Target, a two-component system response regulator from Microbacterium: MLVIDDDPLVRTGIRLLLRGNTSVSIVGEFAGHRGLLEAVKDLQPDVLLMDLFMPEESGLSVARRVRLVYPDLRMVLMSSIDNPALYADARNVGVNAFVAKTAPAADFITALVGADSSSKTSTTVLSDREIQVVELLAMGASNEEISAALHLSQNTVKTYVSRAMDKTDTTNRVQLSNWFHGLAESHLLGDRVDTP

Starting binder, a 122-residue nanobody (VHH): EVQLVESGGGVVQPGGSLRLSCAASGFTISDYSMYWYRQAAGIERELIASINTDGDTNYVDSVKGRFTISRDNSENTMYLQMNSLRAEDTGLYYCAAPRYIYRGFVEWDYYWGQGTLVTVSS

Backbone model:
């Protein structure tokens, strides 16, 4: 793995998170894009882990540069702030996954190596429309406000809300909002894998 | 059960036209961004056209002005109108729909069709 983050404390935290792990090893560290494409050629990493927010250039911009040259390289964005509005942008640039910097160690490692096709863990699959609606709902928007923002009828918004509730096994807007924020905020400080 | 089935491929002369169809079942295509990919022999699949949930379209430069992506929500079908076909347009054409997967982090996966073959030869 190559790690791209301008903050050396974050890079140190990732080394500690991966301590004792046999699935992923760090083969290089970068503060930005400079020298990165040559390092990918020389080191042949299986995955790039990139910070979304960096002072000189965003992780999305770095990912775009890399994808133009390396079409098959796995790229994972990480962020301190869950920003679901960026999921489509990350997908369109060719990023493979998005993970919170505070994610539990097991989820972080799975994001780096990719989910196996037989995974049975809590998996929720949403459409583009369902996630657009849930994002706005989780920010406190009414069905009327969602209808206006997405240019959908209120009946169509109610349908997407109902489908999202069914898929997330929730029964009201408060539960659905908590489910969505739980994906963003369920991570506890110190939820690293505690392996000495 | 989600399925995407492409049709409309065939053999055509340079400068000719074809219309590809992607019939969807098990989901509503207006809920998703939809994509057309092309694969020439010995090359990886390349994205050539997309239409998002708002109806905004994008094309790669090599097909821009010649290909038009559209969809008919009442038929749950996406189309690719291909005009002014060239020999380099020969390949297997796939439709795809991305989806979000949540499992402690966010990842994307794709529904894929089987592909339909387009051959442009003089």
């Amino acid at each position: 793995m190559l790690v791209i983050d301008d903050d050396p404390l974050v890079r140190t935290g990732i080394r500690l998170l991966l301590r004792g792990n046999t699935s992923v090893s760090i083969v290089g560290e970068f503060a930005g894009h400079r020298g990165l494409l040559e390092a990918v050629k020389d080191l042949q990493p299986d995955v790039l882990l990139m910070d979304l927010f960096m002072p000189e250039e965003s992780g999305l911009s770095v990912a775009r540069r890399v994808r133009l040259v390396y079409p098959d390289l796995r790229m994972v964005l990480m962020s301190s702030i869950d920003n679901p509005a960026l999921y489509a942008d990350a997908r369109n640039v060719g990023v493979n996954a998005f993970v919170a910097k505070t994610a539990p160690a097991a989820d972080f490692i799975t994001a780096l190596v990719g989910a196996d096709s037989s995974s049975k863990t809590s998996t929720t699959v949403l459409s583009d429309r369902e996630i657009q609606v849930v994002e706005l709902l989780a920010m406190g928007a009414s069905n009327e406000e969602i209808s206006a923002a997405l240019h959908l009828s209120q009946n169509t918004v109610k349908t997407y809300v109902s489908r999202a509730m069914d898929k997330t096994d929730t029964t009201n807007r408060v539960q659905l909002s908590n489910w969505f924020h739980g994906l963003a905020e369920s991570h506890l400080l110190g939820d690293r894998v505690d392996t000495p | 059960e989600v399925q995407l089935v492409e049709s409309g491929g065939g053999v055509v002369q340079p400068g000719g036209s074809l219309r590809l169809s992607c019939a969807a079942s098990g989901f509503t295509i207006s809920d998703y961004s939809m994509y057309w990919y092309r694969q020439a022999a010995g090359i990886e699949r390349e994205l050539i056209a997309s239409i998002n949930t708002d109806g905004d379209t994008n094309y790669v430069d090599s097909v821009k002005g010649r290909f038009t992506i559209s969809r008919d929500n009442s038929e749950n079908t996406m189309y690719l109108q291909m005009n002014s076909l060239r020999a380099e347009d020969t390949g297997l054409y796939y439709c795809a729909a991305p989806r979000y997967i949540y499992r402690g982090f966010v990842e994307w996966d794709y529904y894929w069709g089987q592909g339909t073959l387009v051959t442009v030869s003089s």

The site spanned a target helix bearing Tyr87, Arg91 and Asn92, the strand segments Ala97–Val99 and Thr124–Leu126, and a polar helical surface around Asp128, Arg129 and Arg163. The binder's CDR3 lay against both strands, while CDR1 and CDR2 met the polar surface. Residues are numbered sequentially along each chain, without an antibody numbering scheme.

All structures were predicted, and all changes in binding were computed from them rather than measured. Each variant was compared with its parent sequence, the best design up to that point.

## Variant 1: Trp108His

Trp108His, in CDR3, scored far below the parent sequence. The tryptophan had rested against target Ala90, Arg91 and Val95–Phe98 and hydrogen-bonded to the Val95 backbone. The variant could not be placed reliably on the target. Histidine can also donate a hydrogen bond, but its smaller, more polar ring probably covered too little of this surface.

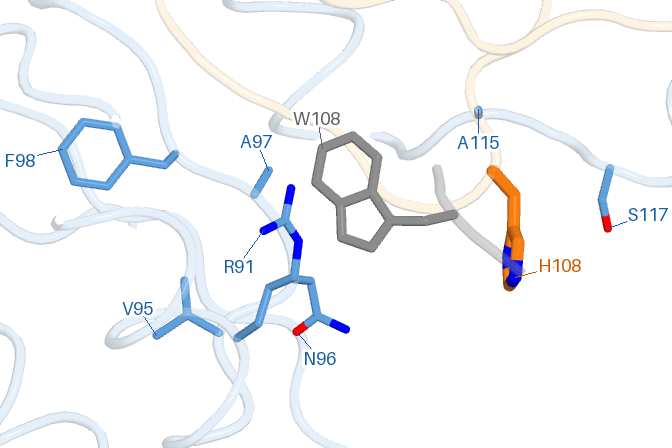
Trp108His near target Arg91 and Val95–Phe98, with the old side chain gray, the new one orange and target residues blue. The close-ups each come from a single predicted structure, whose polar contacts are dashed; the description keeps to bonds found in a majority of the models.

## Variant 2: Tyr32Met

With Tyr32Met in CDR1, the binder ranked much lower. Tyr32 had packed against target Ser127, and the methionine variant gave no dependable complex. That modest contact hardly explained so large a drop, although the ring may also have helped to shape CDR1.

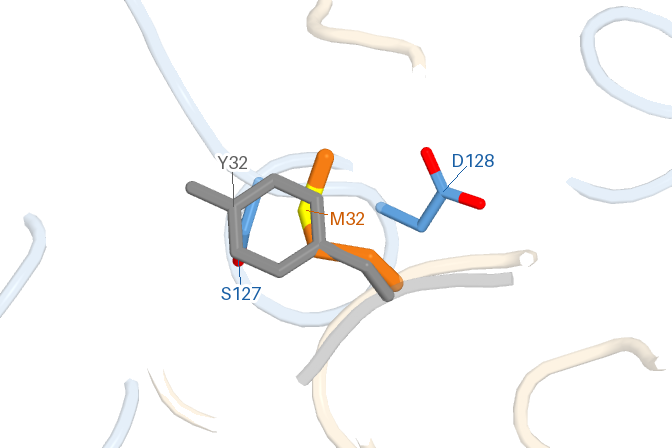
Tyr32Met beside target Ser127 and Asp128.

## Variant 3: Arg103Thr and Tyr110Asn

The CDR3 pair Arg103Thr and Tyr110Asn scored far below the parent sequence. Arg103 had leaned on target Ala115, whereas Tyr110 only grazed target Arg91. Both replacements were shorter and may have lacked the necessary reach, but the variant's position was uncertain and their effects could not be separated.

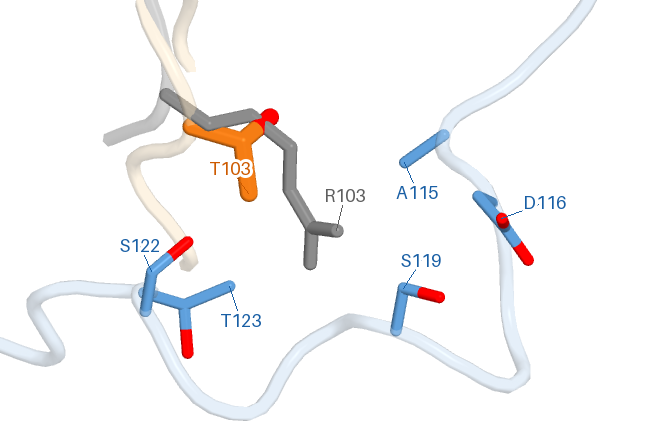
Arg103Thr near target Ala115, Asp116 and Thr123.

## Variant 4: Tyr100Leu and Phe105Ile

Combining Tyr100Leu and Phe105Ile in CDR3 ranked the design much lower. Tyr100 had contacted target Tyr87, Asp128 and Ile131, hydrogen-bonded to Arg91 and paired its backbone with that of Leu126. Phe105 had covered target Ala97, Val99, Thr110 and Ala111. The mutations kept hydrophobic character but removed both rings and the tyrosine hydroxyl, and no convincing binding arrangement emerged.

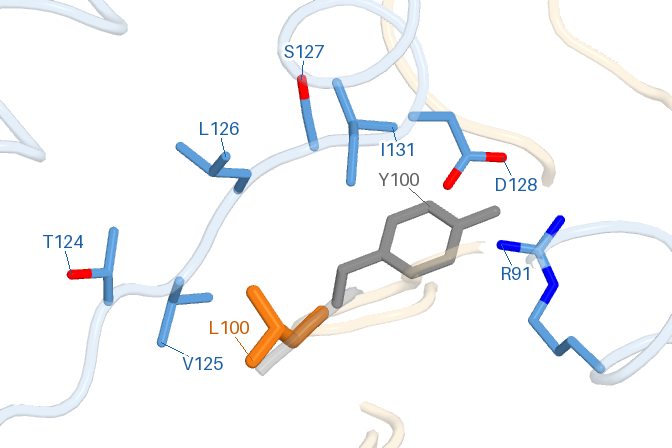
Tyr100Leu, with the variant superimposed on the parent's pose, near target Arg91, Leu126, Asp128 and Ile131.

## Variant 5: Phe105Ile

On its own, Phe105Ile also scored far below the parent sequence, again without a trustworthy placement. The largely nonpolar patch of target Ala97, Val99, Thr110 and Ala111 seemed to suit a flat ring better than a short, branched side chain. Because this mutation sufficed for a large loss, the effect of Tyr100Leu remained unknown.

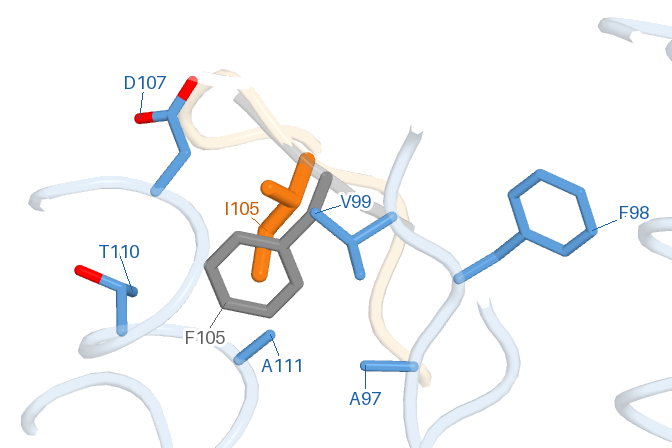
Phe105Ile among target Ala97, Val99, Thr110 and Ala111.

## Variant 6: Asp54Tyr

The CDR2 mutation Asp54Tyr ranked lower than the parent sequence. Asp54 had formed a salt bridge with target Arg129, which neutral tyrosine could not reproduce. Loss of that charge pair was a plausible cause, though the new complex was too uncertain to interpret.

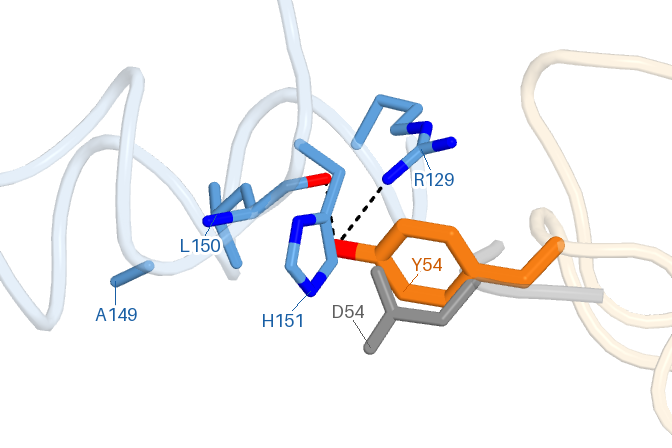
Asp54Tyr near target Arg129, Leu150 and His151.

## Variant 7: Ser33Tyr and Phe105Tyr

Ser33Tyr in CDR1 with Phe105Tyr in CDR3 scored above the parent sequence, and both were carried forward. Tyr33 gave up the serine's side-chain hydrogen bond to target Asp128, kept the backbone one, and added packing against target Ala88 and Asp128. Tyr105 retained the phenylalanine's partners, consistent with a preference for a ring there. Binder Ile101 also gained contact with target Thr123. The broader packing may have helped, but neither mutation was tested alone.

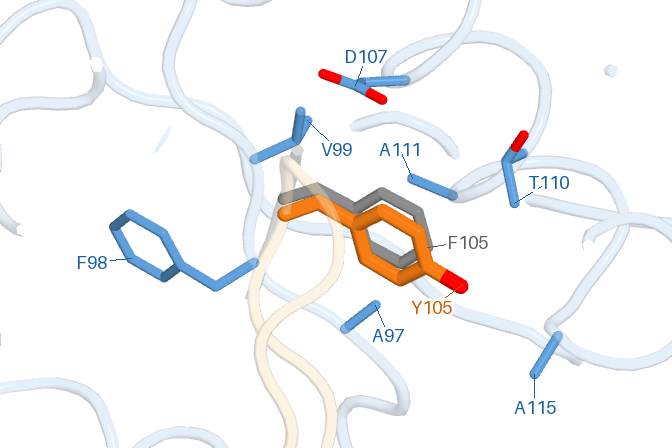
Phe105Tyr among target Ala97, Val99, Thr110, Ala111 and Ala115.

## Variant 8: Tyr35Gln

Tyr35Gln, in CDR1, ranked lower than the new parent sequence. Tyr35 had hydrogen-bonded to target Arg91 and Asn92 and packed against Arg91. Glutamine only brushed them, suggesting that a polar group needed tyrosine's reach here. Elsewhere, binder Arg103 gained a hydrogen bond to target Thr123, while binder Ile101 lost its contact with that residue.

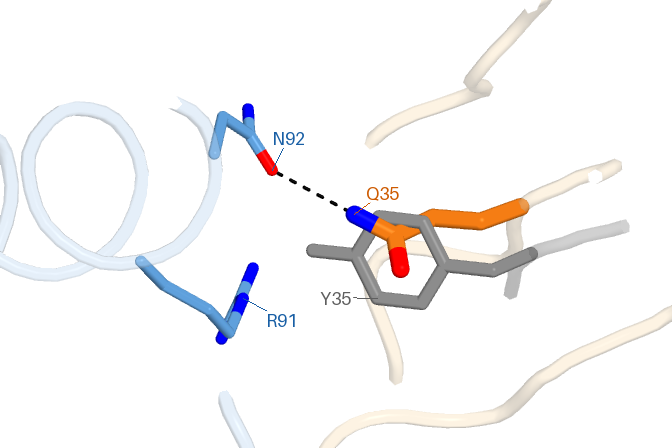
Tyr35Gln beside target Arg91 and Asn92.

## Variant 9: Pro98Gln

The design carrying Pro98Gln in CDR3 scored far below the parent sequence. Proline had sat against target Arg91, and no reliable complex was obtained with glutamine. Since proline restricts the backbone, the mutation may have loosened the loop as well as disturbing this packing.

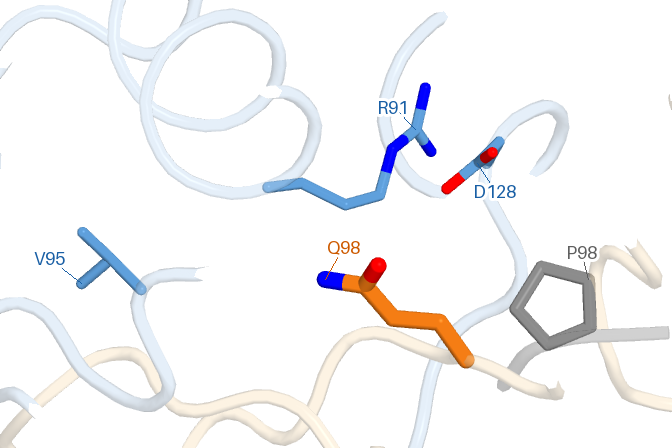
Pro98Gln near target Arg91, Val95 and Asp128.

## Variant 10: Asp31Phe and Pro98Glu

Asp31Phe in CDR1 and Pro98Glu in CDR3 together ranked much lower. Asp31 had made a salt bridge with target Arg163, a hydrogen bond to Tyr160 and backbone hydrogen bonds with Asp128 and Arg129. Phenylalanine removed its charge, while glutamate replaced the proline next to target Arg91. Either could have caused the drop, and the variant's uncertain placement left open whether Glu98 could pair with that arginine.

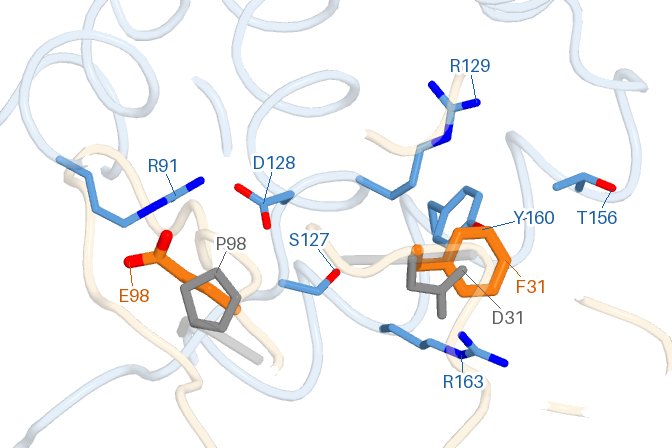
Asp31Phe and Pro98Glu, with the variant overlaid on the parent's pose, near target Arg91, Arg129, Tyr160 and Arg163.

## Variant 11: Tyr110Ile

Tyr110Ile, in CDR3, scored below the parent sequence. In this parent, Tyr110 packed against target Arg91, whereas isoleucine made no persistent target contact. Binder Tyr100 also lost its hydrogen bond to Arg91, so the Tyr110 ring may have helped to hold the flexible arginine in position.

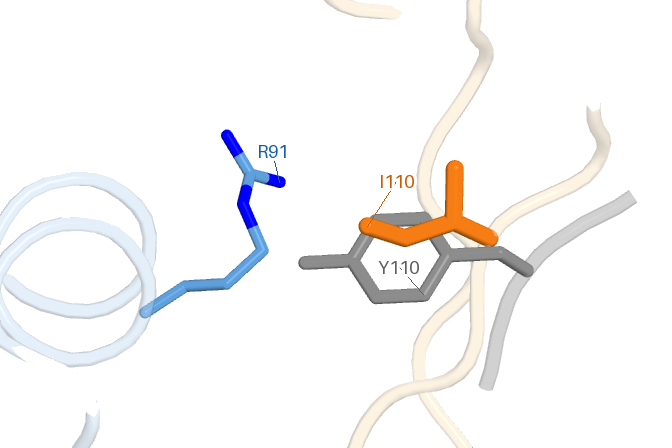
Tyr110Ile and target Arg91.

## Variant 12: Thr53Leu and Glu107Met

With Thr53Leu in CDR2 and Glu107Met in CDR3, the design ranked far lower. Thr53 had lain against target Arg129 and hydrogen-bonded to Gln132, and Glu107 had contacted target Ala97. Leucine lacked the hydroxyl and methionine the charge, but without a credible structure or single mutants, the loss could not be assigned to either.

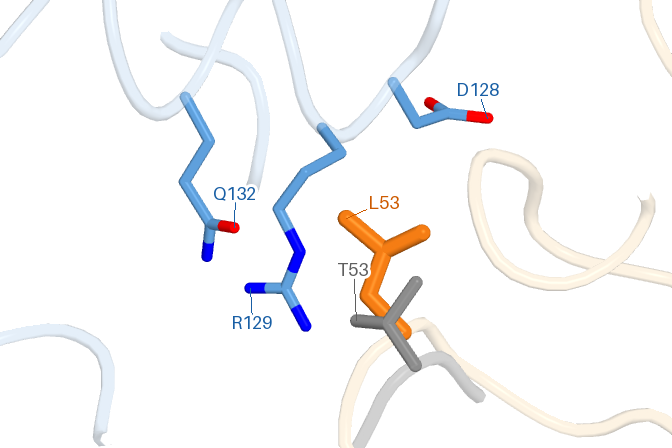
Thr53Leu near target Asp128, Arg129 and Gln132.

## Variant 13: Val106Leu

Val106Leu, in CDR3, ranked higher and joined the parent sequence. Leucine preserved the packing against target Tyr87 and the backbone pairing with Phe98, and it also reached target Ile131. Its extra carbon probably filled this hydrophobic space more fully.

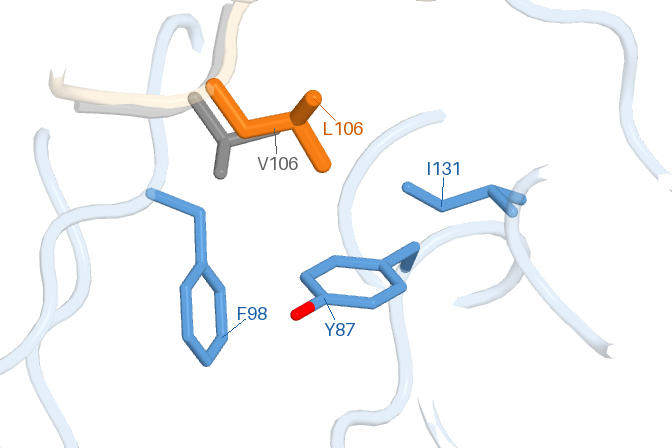
Val106Leu among target Tyr87, Phe98 and Ile131.

## Variant 14: Tyr100Trp

Tyr100Trp scored about level with the parent sequence and was not retained. Tryptophan kept the backbone pairing with target Leu126, the hydrogen bond to Asp128 and much of the packing. It traded hydrogen bonds to target Arg91 and the Ala88 backbone for packing against those residues, while binder Tyr102, Trp108 and Tyr110 lost some contact with the target. Gains and losses appeared to balance.

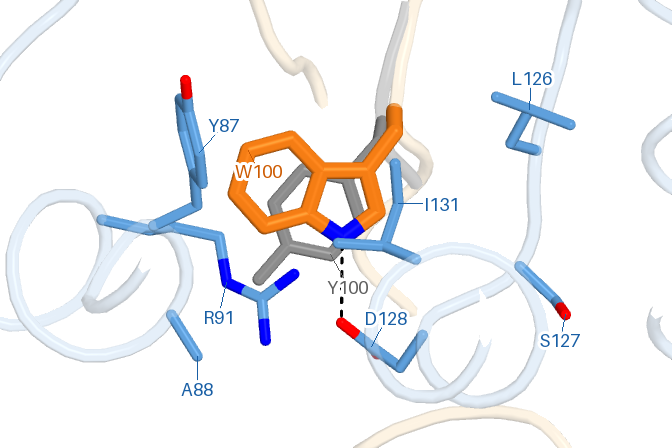
Tyr100Trp among target Tyr87, Ala88, Arg91, Leu126 and Asp128.

## Variant 15: Tyr32Ile and Leu106Phe

The combination of Tyr32Ile and Leu106Phe scored below the parent sequence. Ile32 still met target Ser127, and Phe106 added target Trp179 to the leucine's contacts. However, binder Tyr102 lost its hydrogen bond to the Trp179 backbone, and binder Glu107 no longer rested on target Ala97. Crowding by phenylalanine or removal of the ring at position 32 could each have contributed.

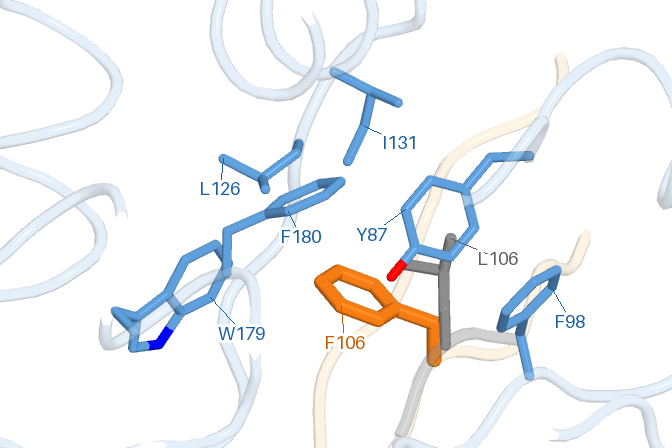
Leu106Phe near target Tyr87, Phe98, Ile131 and Trp179.

## Variant 16: Tyr102Val and Tyr111Met

Tyr102Val and Tyr111Met, both in CDR3, ranked higher as a pair and were kept. Val102 maintained backbone pairing with target Thr124 and packing against Trp179, without the tyrosine's hydrogen bond to the Trp179 backbone. Tyr111 had only skimmed target Val125, and Met111 had no lasting target contact. Binder Ile101 now packed against Val125, while binder Leu106 and Trp108 lost contact with target Ile131 and Ala97, respectively. These shifts did not clearly explain the gain, and neither mutation could be credited alone.

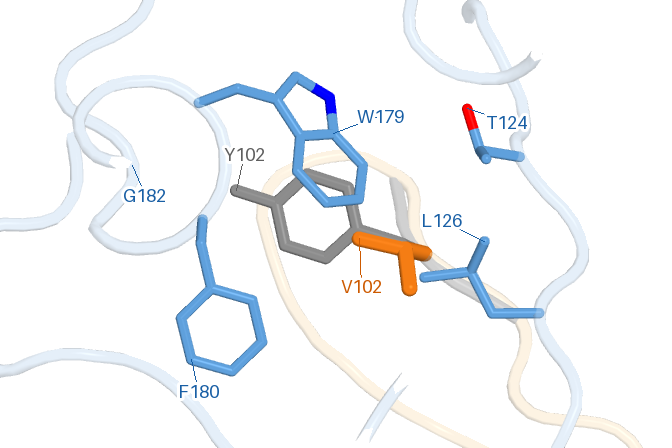
Tyr102Val near target Thr124, Leu126 and Trp179.

## The resulting design and what the predictions favored

Highest-ranked sequence: EVQLVESGGGVVQPGGSLRLSCAASGFTISDYYMYWYRQAAGIERELIASINTDGDTNYVDSVKGRFTISRDNSENTMYLQMNSLRAEDTGLYYCAAPRYIVRGYLEWDYMWGQGTLVTVSS

This design carried Ser33Tyr, Tyr102Val, Phe105Tyr, Val106Leu and Tyr111Met. It scored far above the starting binder, and its interface was predicted with confidence.

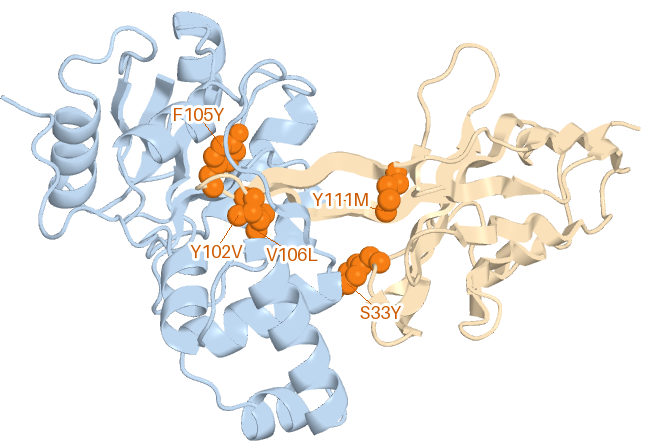
The whole final complex, with the target pale blue, the binder pale orange and side chains that differ from the start as orange spheres.

The predictions favored a CDR3 whose backbone at positions 100, 102 and 106 paired with the target's strands, with aromatic side chains covering the adjoining surface. They preferred tryptophan at binder position 108, phenylalanine or tyrosine at 105, and leucine at 106. Position 100 accepted tyrosine or tryptophan, whereas 102 did not need a ring. Target Arg91 was best accommodated with binder Tyr35, Pro98 and Tyr110 around it.

On the polar surface, the favored design kept binder Asp31 and Asp54 opposite target Arg163 and Arg129, binder Thr53 beside target Gln132, and tyrosines at binder positions 32 and 33. The evidence for positions 31, 33 and 53 came only from paired mutations. For predicted binding, the changes to avoid were shrinking the ring at 108, replacing the rings at 32, 35, 105 or 110 with non-aromatic side chains, substituting Pro98, and removing the charge at 54.